Substitutions in a minibinder against odorant-binding protein 76a

The surface this binder covers on odorant-binding protein 76a, from cyclorrhaphan flies, is mostly helical, with a little loop, and mixes nonpolar, polar and charged side chains. The binder has 87 residues, and the positions discussed lie on its first and second helices. All structures and binding effects here are computed, not measured.

Target sequence: MRLNKYKDPLPLLVHSPNCRRYRSWQLLLGLLLLWPELCGGVNMQQFIQSLDMMRNGCMVKFKVPMEILNRIRDGDFDMEPNQDLLCYTKCVAQLAGVLTKKGEFSVSKAFAQVPIILPPELQTPAKNALTHCKEAQNAHKDTCAKVFYISKCMADFDRAHFKFP

Starting binder sequence: NDDDEDAGTPLGRLRKMLQDLQNLRHMLAMFNHMFIQPKIDDLEEDEDDLSEDGKEELRRLRIIKTIIMTLITIVTPMITIVRMMMQ

Here is the predicted structure of the unmutated complex.
Amino acid sequence: MRLNKYKDPLPLLVHSPNCRRYRSWQLLLGLLLLWPELCGGVNMQQFIQSLDMMRNGCMVKFKVPMEILNRIRDGDFDMEPNQDLLCYTKCVAQLAGVLTKKGEFSVSKAFAQVPIILPPELQTPAKNALTHCKEAQNAHKDTCAKVFYISKCMADFDRAHFKFP
Amino acid sequence: NDDDEDAGTPLGRLRKMLQDLQNLRHMLAMFNHMFIQPKIDDLEEDEDDLSEDGKEELRRLRIIKTIIMTLITIVTPMITIVRMMMQ
């Protein structure tokens, strides 16, 4: 019988990510660099740089007019999206680290990214918008559409505190 | 604008250098977070099943990550030194 084949492959039982192979000073530098920056968040200028980085990474893959990209930057999702726009938003979500392995939007991953990506003044508004809109993806099967419409919901909920890549 | 005139003073030059170093470190860290580490994580999850091309890609990504982390290691003390010079 192959009962072991069906047991949870418990990769969690790899007994810890063995990240300690780095020299001790590399570990100390990682703590200094990552911990204060992540705990304090980014500033608004750095946040905009991150948005531009994600836009540039995705706009080469999906043909979306710059006018449309500039509209969604400020939360204007009031258009009939084509497939390129839908999948542009998914590409951005992938870069932001909020998709599952199957390419579906994950609310839990989105909450985890808030303190890493967002400046402090946008963190609480983003959590509130996520909480309000977490079910908006359920109306769609297309994983690209899931991302577009949850983003639209969040923008419509609190446009003043919304920026999209 | 007025920033150009402020940048003409020694303190203004140090402030600009500090901001540039902080932005460089942020861009390096964010590039790793968005483009490098996720690909490494995906390939490592199925590492035993990787083709030779997949193994080579994982090796290249690890080298790129090492370069990025090394640059961050160099930039961080530079930020500290510039902050001390401003005091």

Each mutant is made from, and compared with, the template: the best design so far, initially the starting binder. Substitutions are always in the binder.

1. Q: How does glycine in place of Met30 look for binding? A: Poor; predicted binding deteriorates. Neither design has a reliable placement on the target, so contacts cannot explain this. Glycine removes a nonpolar side chain and may loosen the first helix.

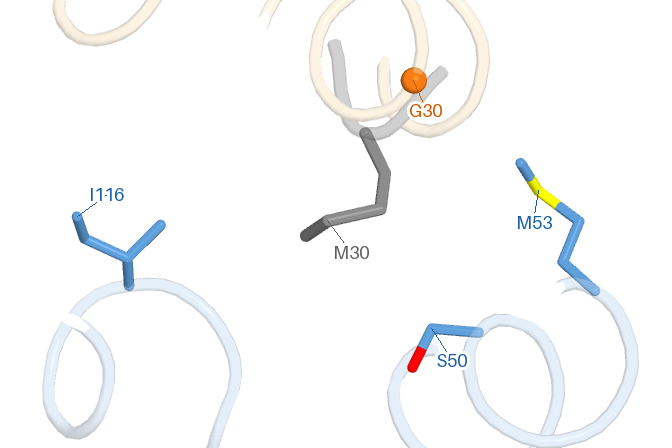
Glycine in place of Met30, with the old side chain gray, the new residue orange, and target Ser50, Met53 and Ile116 blue. The close-ups each come from a single predicted structure, whose polar contacts are dashed; the text goes by what most predictions agree on, which may be fewer bonds.

2. Q: True or false: tryptophan in place of Phe31, with isoleucine in place of Phe35, changes binding very little. A: False; modelled binding deteriorates. On the first helix, one ring grows and another gives way to a branched side chain. Both designs dock uncertainly, leaving the cause open.

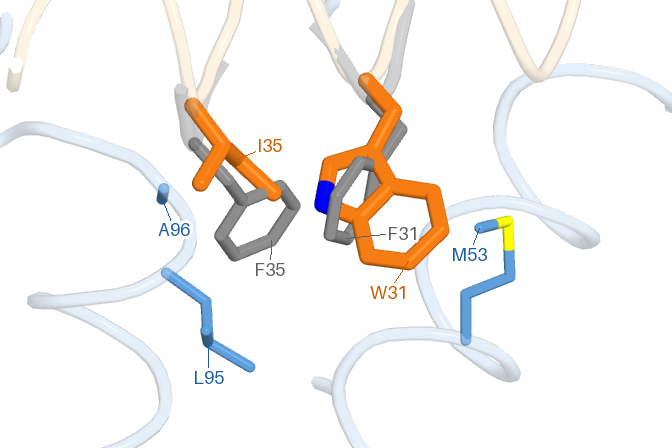
Tryptophan in place of Phe31 and isoleucine in place of Phe35, with target Met53, Leu95 and Ala96 and the old binder overlaid on the new pose.

3. Q: Would the mutant with arginine in place of Asn23 and tyrosine in place of Phe31 bind the target better or worse than the template? A: Worse than the template, by prediction. The first helix gains a positive charge and a hydroxyl, but there are no dependable contacts to interpret.

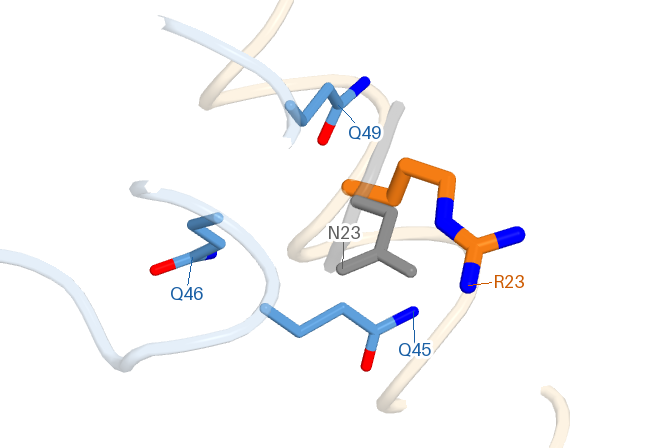
Arginine in place of Asn23, with target Gln45, Gln46 and Gln49.

4. Q: How does glutamate in place of His33 look for binding? A: Poor; computed binding weakens. This adds a negative charge to the first helix, but what it meets is unclear because the binder's position remains unsettled.

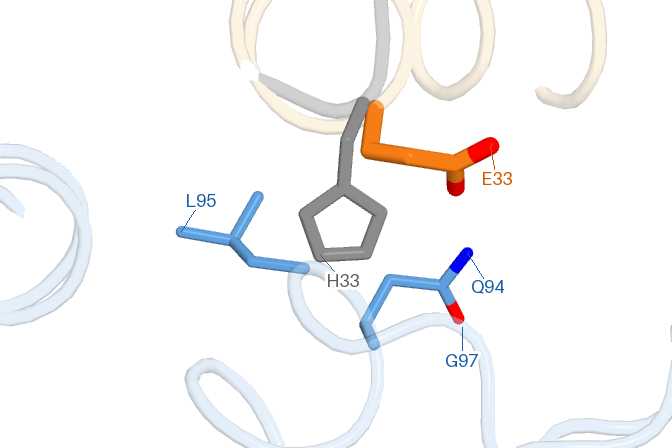
Glutamate in place of His33, with target Gln94, Leu95 and Gly97 and the old binder overlaid on the new pose.

5. Q: True or false: valine in place of Gln22, with glycine in place of Asp41, changes binding very little. A: False; predicted binding deteriorates. Docking is again too uncertain to say why, though both new residues are weaker helix formers and might destabilize the first helix.

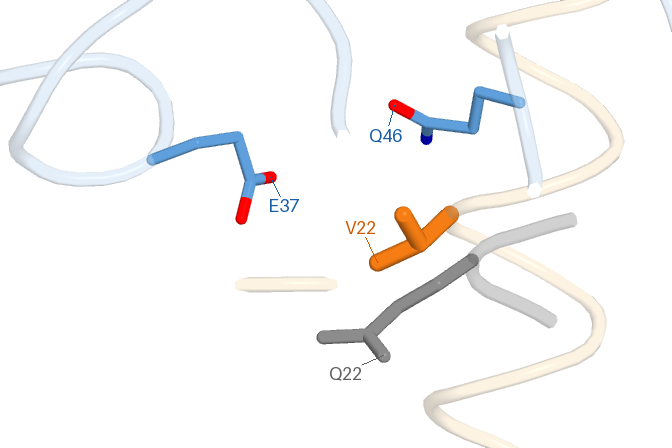
Valine in place of Gln22, with target Glu37 and Gln46.

6. Q: Would the mutant with valine in place of Phe35 bind better or worse than the template? A: Worse, as modelled. Valine offers less nonpolar surface, though no trustworthy pose ties that to the result. The starting binder remains the template.

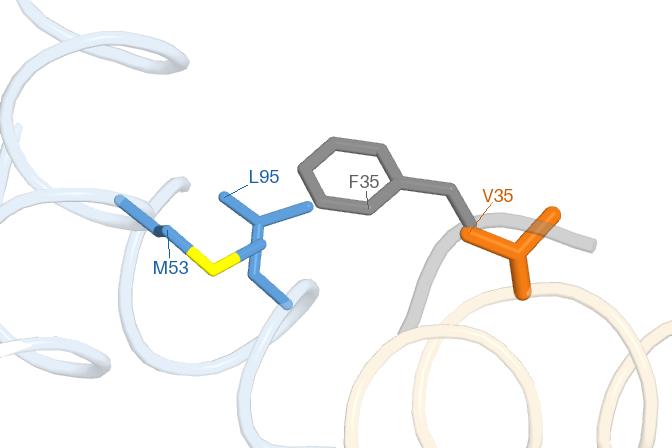
Valine in place of Phe35, with target Met53 and Leu95.

7. Q: How does arginine in place of Gln22, with alanine in place of Ile79, look for binding? A: Very promising: predicted binding improves greatly. The binder now takes a well-defined position. On the first helix, Arg22 forms a salt bridge with target Glu37 and a backbone hydrogen bond to target Gln46. On the second, Ala79 rests against the same glutamate. A long, positive side chain suits this acid, and the small alanine may make room for it, but their contributions cannot be separated. Both substitutions enter the template.

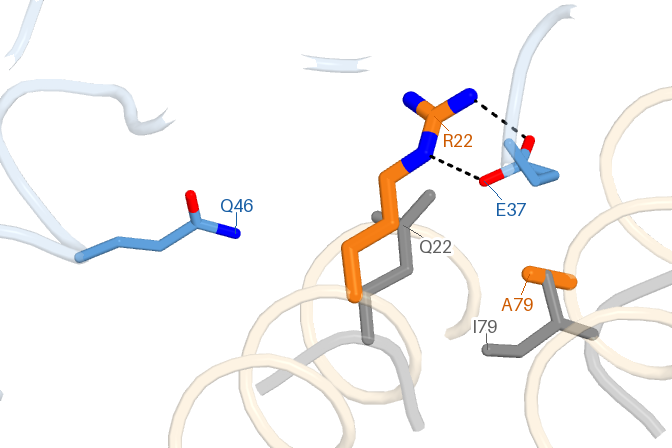
Arginine in place of Gln22 and alanine in place of Ile79, with target Glu37 and Gln46.

8. Q: True or false: phenylalanine in place of Asn23, with arginine in place of Phe35, changes binding very little. A: False; computed binding deteriorates sharply. In the template, Asn23 lies against target Gln49, and Phe35 against target Met53 and Leu95. The mutant no longer docks convincingly. A bulky ring at a polar site, a charge at a greasy one, or both could be responsible.

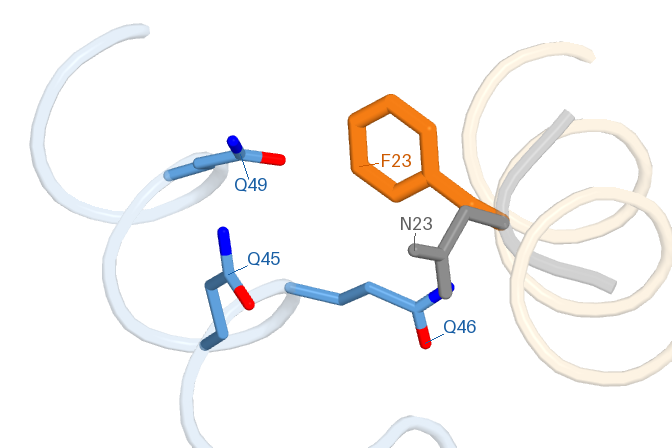
Phenylalanine in place of Asn23, with target Gln45, Gln46 and Gln49.

9. Q: Would the mutant with tyrosine in place of Arg22 bind better or worse than the template? A: Worse, by prediction. Tyrosine touches and hydrogen-bonds to target Glu37, giving up arginine's salt bridge and the bond to target Gln46. Binder Arg25 now pairs with Glu37, binder Thr80 hydrogen-bonds to it, and binder Thr76 meets target Leu34. However, binder Asp42, Ala79 and Arg83 lose their respective contacts with target Lys101, Glu37 and the Leu33 backbone. The rearrangement apparently cannot make up for arginine at position 22.

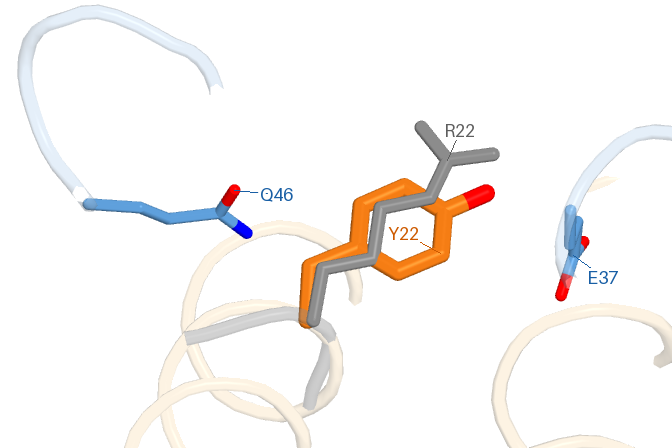
Tyrosine in place of Arg22, with target Glu37 and Gln46.

10. Q: How does lysine in place of His33 look for binding? A: Promising: modelled binding improves. Like histidine, lysine hydrogen-bonds to target Gln113 and touches target Ile116, but it also reaches target Ile117. Its flexible hydrocarbon stem and amine tip plausibly suit this mixed patch. Elsewhere, binder Asn23 gains a hydrogen bond to target Gln45, and target Met53 trades contact with binder Met27 for binder Phe31. Lys33 is carried forward.

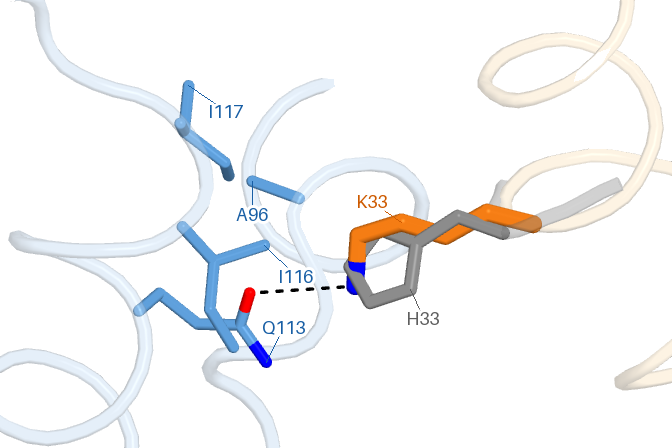
Lysine in place of His33, with target Ala96, Gln113, Ile116 and Ile117.

11. Q: True or false: arginine in place of Met27, with isoleucine in place of Pro77, changes binding very little. A: False; predicted binding improves. Where Met27 meets target Gln49, Arg27 lies against target Met53, perhaps using its long stem. Position 77 only grazes target Leu34 in either design, but removing proline may steady the second helix. Either substitution could account for the gain, and both join the template.

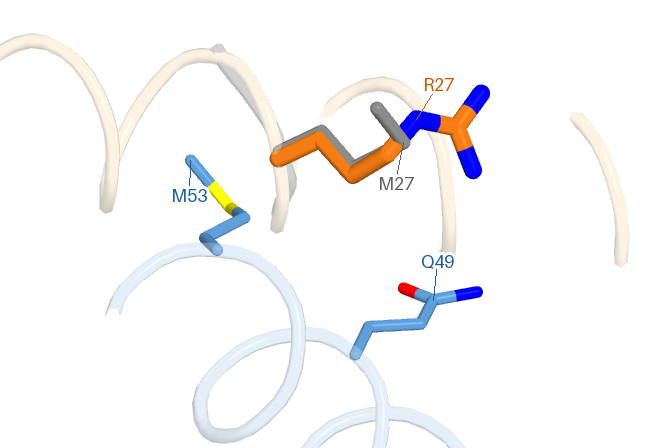
Arginine in place of Met27, with target Gln49 and Met53.

12. Q: Would the mutant with serine in place of Asn23 and glutamate in place of Arg83 bind the target better or worse than the template? A: Far worse than the template, as computed. The template's Asn23 hydrogen-bonds to target Gln45 and touches target Gln49. Its Arg83, on the second helix, hydrogen-bonds to the target's Leu33 backbone, leans on Pro36 and forms a salt bridge with Glu37. The mutant has no reliable placement. Repulsion between the glutamates is a likely cause, though the shorter serine may contribute.

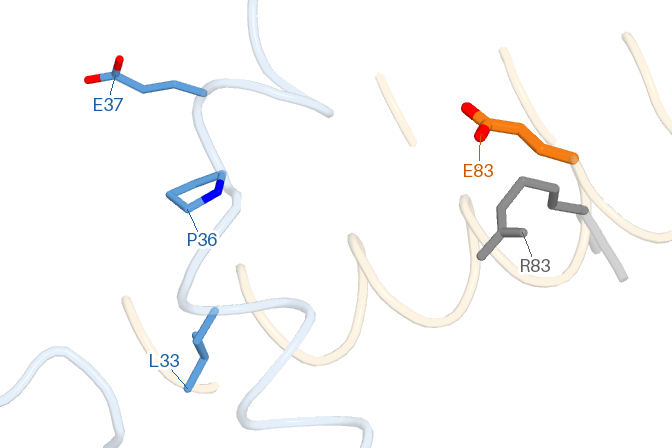
Glutamate in place of Arg83, with target Leu33, Pro36 and Glu37.

13. Q: How does lysine in place of Glu45 look for binding? A: Very poor; predicted binding falls steeply. Glu45, on the first helix, forms a salt bridge with Lys101 in a target loop, whereas lysine brings like charges together. Binder Lys33 also loses contact with target Ile117, and binder Met34 with target Ser50. This lone substitution suggests that charge matching matters here, although it cannot distinguish lost attraction from added repulsion.

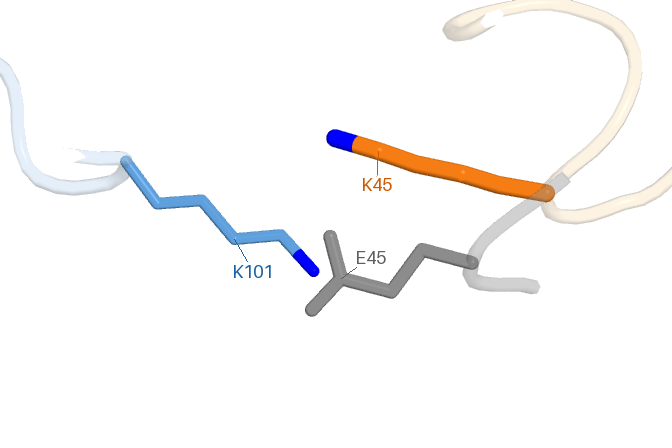
Lysine in place of Glu45, with target Lys101.

14. Q: True or false: phenylalanine in place of His26, with methionine in place of Arg27, changes binding very little. A: False; modelled binding deteriorates. His26, on the first helix, fits against target Val42 and Gln46 and hydrogen-bonds to the target's Gln46 backbone and Ser50. Phenylalanine touches these residues but cannot make those bonds. Met27 merely brushes target Gln49 and Met53, where Arg27 rests on Met53. Binder Arg22 also loses its bond to target Gln46, and binder Thr80 its contact with target Leu33. Lost hydrogen bonds and looser packing may both matter.

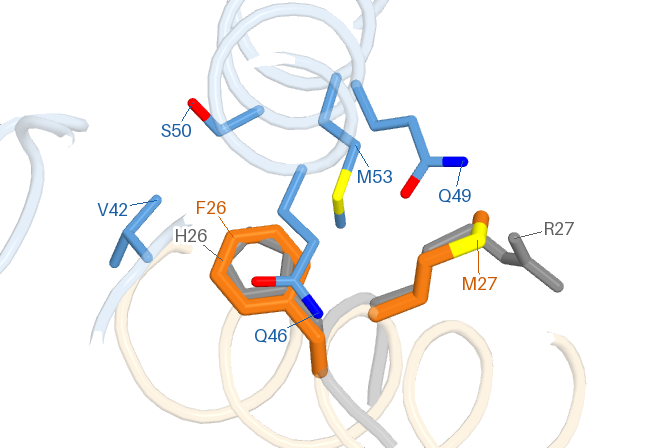
Phenylalanine in place of His26 and methionine in place of Arg27, with target Val42, Gln46, Gln49, Ser50 and Met53.

15. Q: Would the mutant with leucine in place of Met69 and isoleucine in place of Thr80 bind the target better or worse than the template? A: Neither; it is predicted to bind about the same. Both substitutions sit on the second helix, where position 69 has no lasting target contact in either design. Thr80 touches target Leu33 and Leu34, while Ile80 touches target Leu34 and Glu37, seemingly an even trade. The template is unchanged.

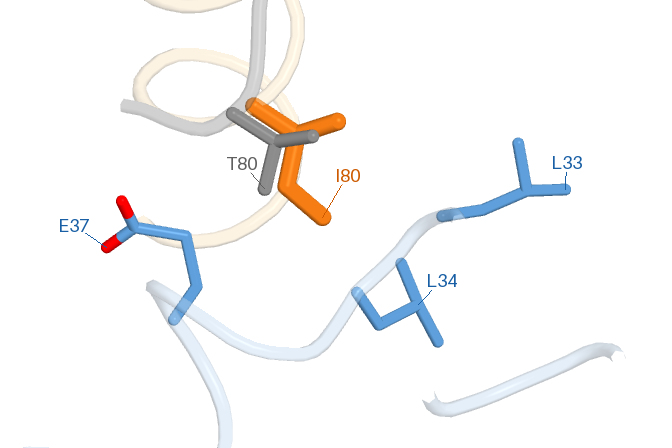
Isoleucine in place of Thr80, with target Leu33, Leu34 and Glu37.

16. Q: How does alanine in place of Phe31, with leucine in place of Lys33, look for binding? A: Poor; computed binding weakens. Position 31 only skims target Met53 in either design. Leucine gives up lysine's hydrogen bond to target Gln113 and contact with target Ile117, and scarcely reaches target Gln113 and Ile116. Binder Arg25 gains a salt bridge with target Glu37 and binder Met30 meets target Ser50, but binder Phe35 and Thr80 part from target Gly57 and Leu33, respectively. The contacts point toward position 33, though an effect of alanine cannot be excluded.

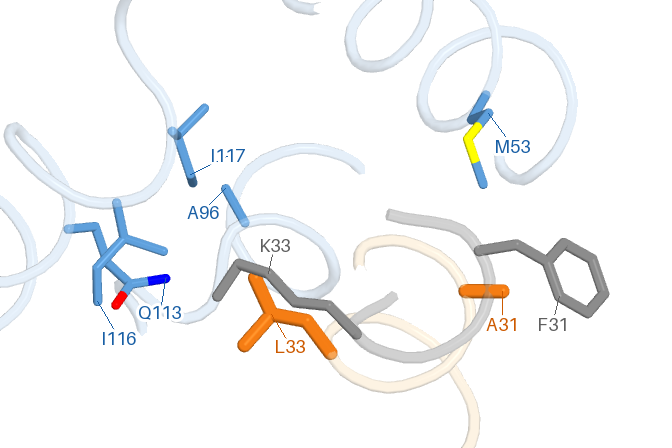
Alanine in place of Phe31 and leucine in place of Lys33, with target Met53, Ala96, Gln113, Ile116 and Ile117.

The best design is mutant 11, which differs from the start by Arg22, Arg27, Lys33, Ile77 and Ala79. It is predicted to bind far better than the starting binder, with a confidently modelled interface.

Final binder sequence: NDDDEDAGTPLGRLRKMLQDLRNLRHRLAMFNKMFIQPKIDDLEEDEDDLSEDGKEELRRLRIIKTIIMTLITIVTIMATIVRMMMQ

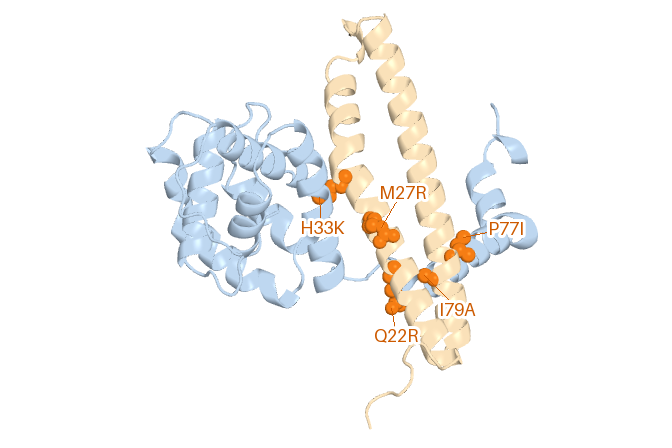
The whole final complex, with the target pale blue, the binder pale orange, and side chains that differ from the start as orange spheres.

The predictions favor a binder that complements this target's charges: arginines at binder positions 22 and 83 around target Glu37, with a small Ala79 alongside, and glutamate at binder position 45 facing target Lys101. Between these sites they favor hydrogen-bonding side chains, with binder Asn23 meeting target Gln45, binder His26 meeting target Gln46 and Ser50, and binder Lys33 bonding to target Gln113 while reaching Ile117. Packing comes from binder Arg27, Met30, Met34 and Phe35 over target Met53, Met54, Gly57 and Leu95, and from threonine or isoleucine at binder position 80 beside target Leu34.

Single substitutions argue against lysine at binder position 45, tyrosine at 22 and, with uncertain poses, glycine at 30, glutamate at 33 and valine at 35. On the less direct evidence of paired substitutions, the predictions also disfavor an acid at 83, arginine at 35, and purely nonpolar side chains at 23, 26 and 33.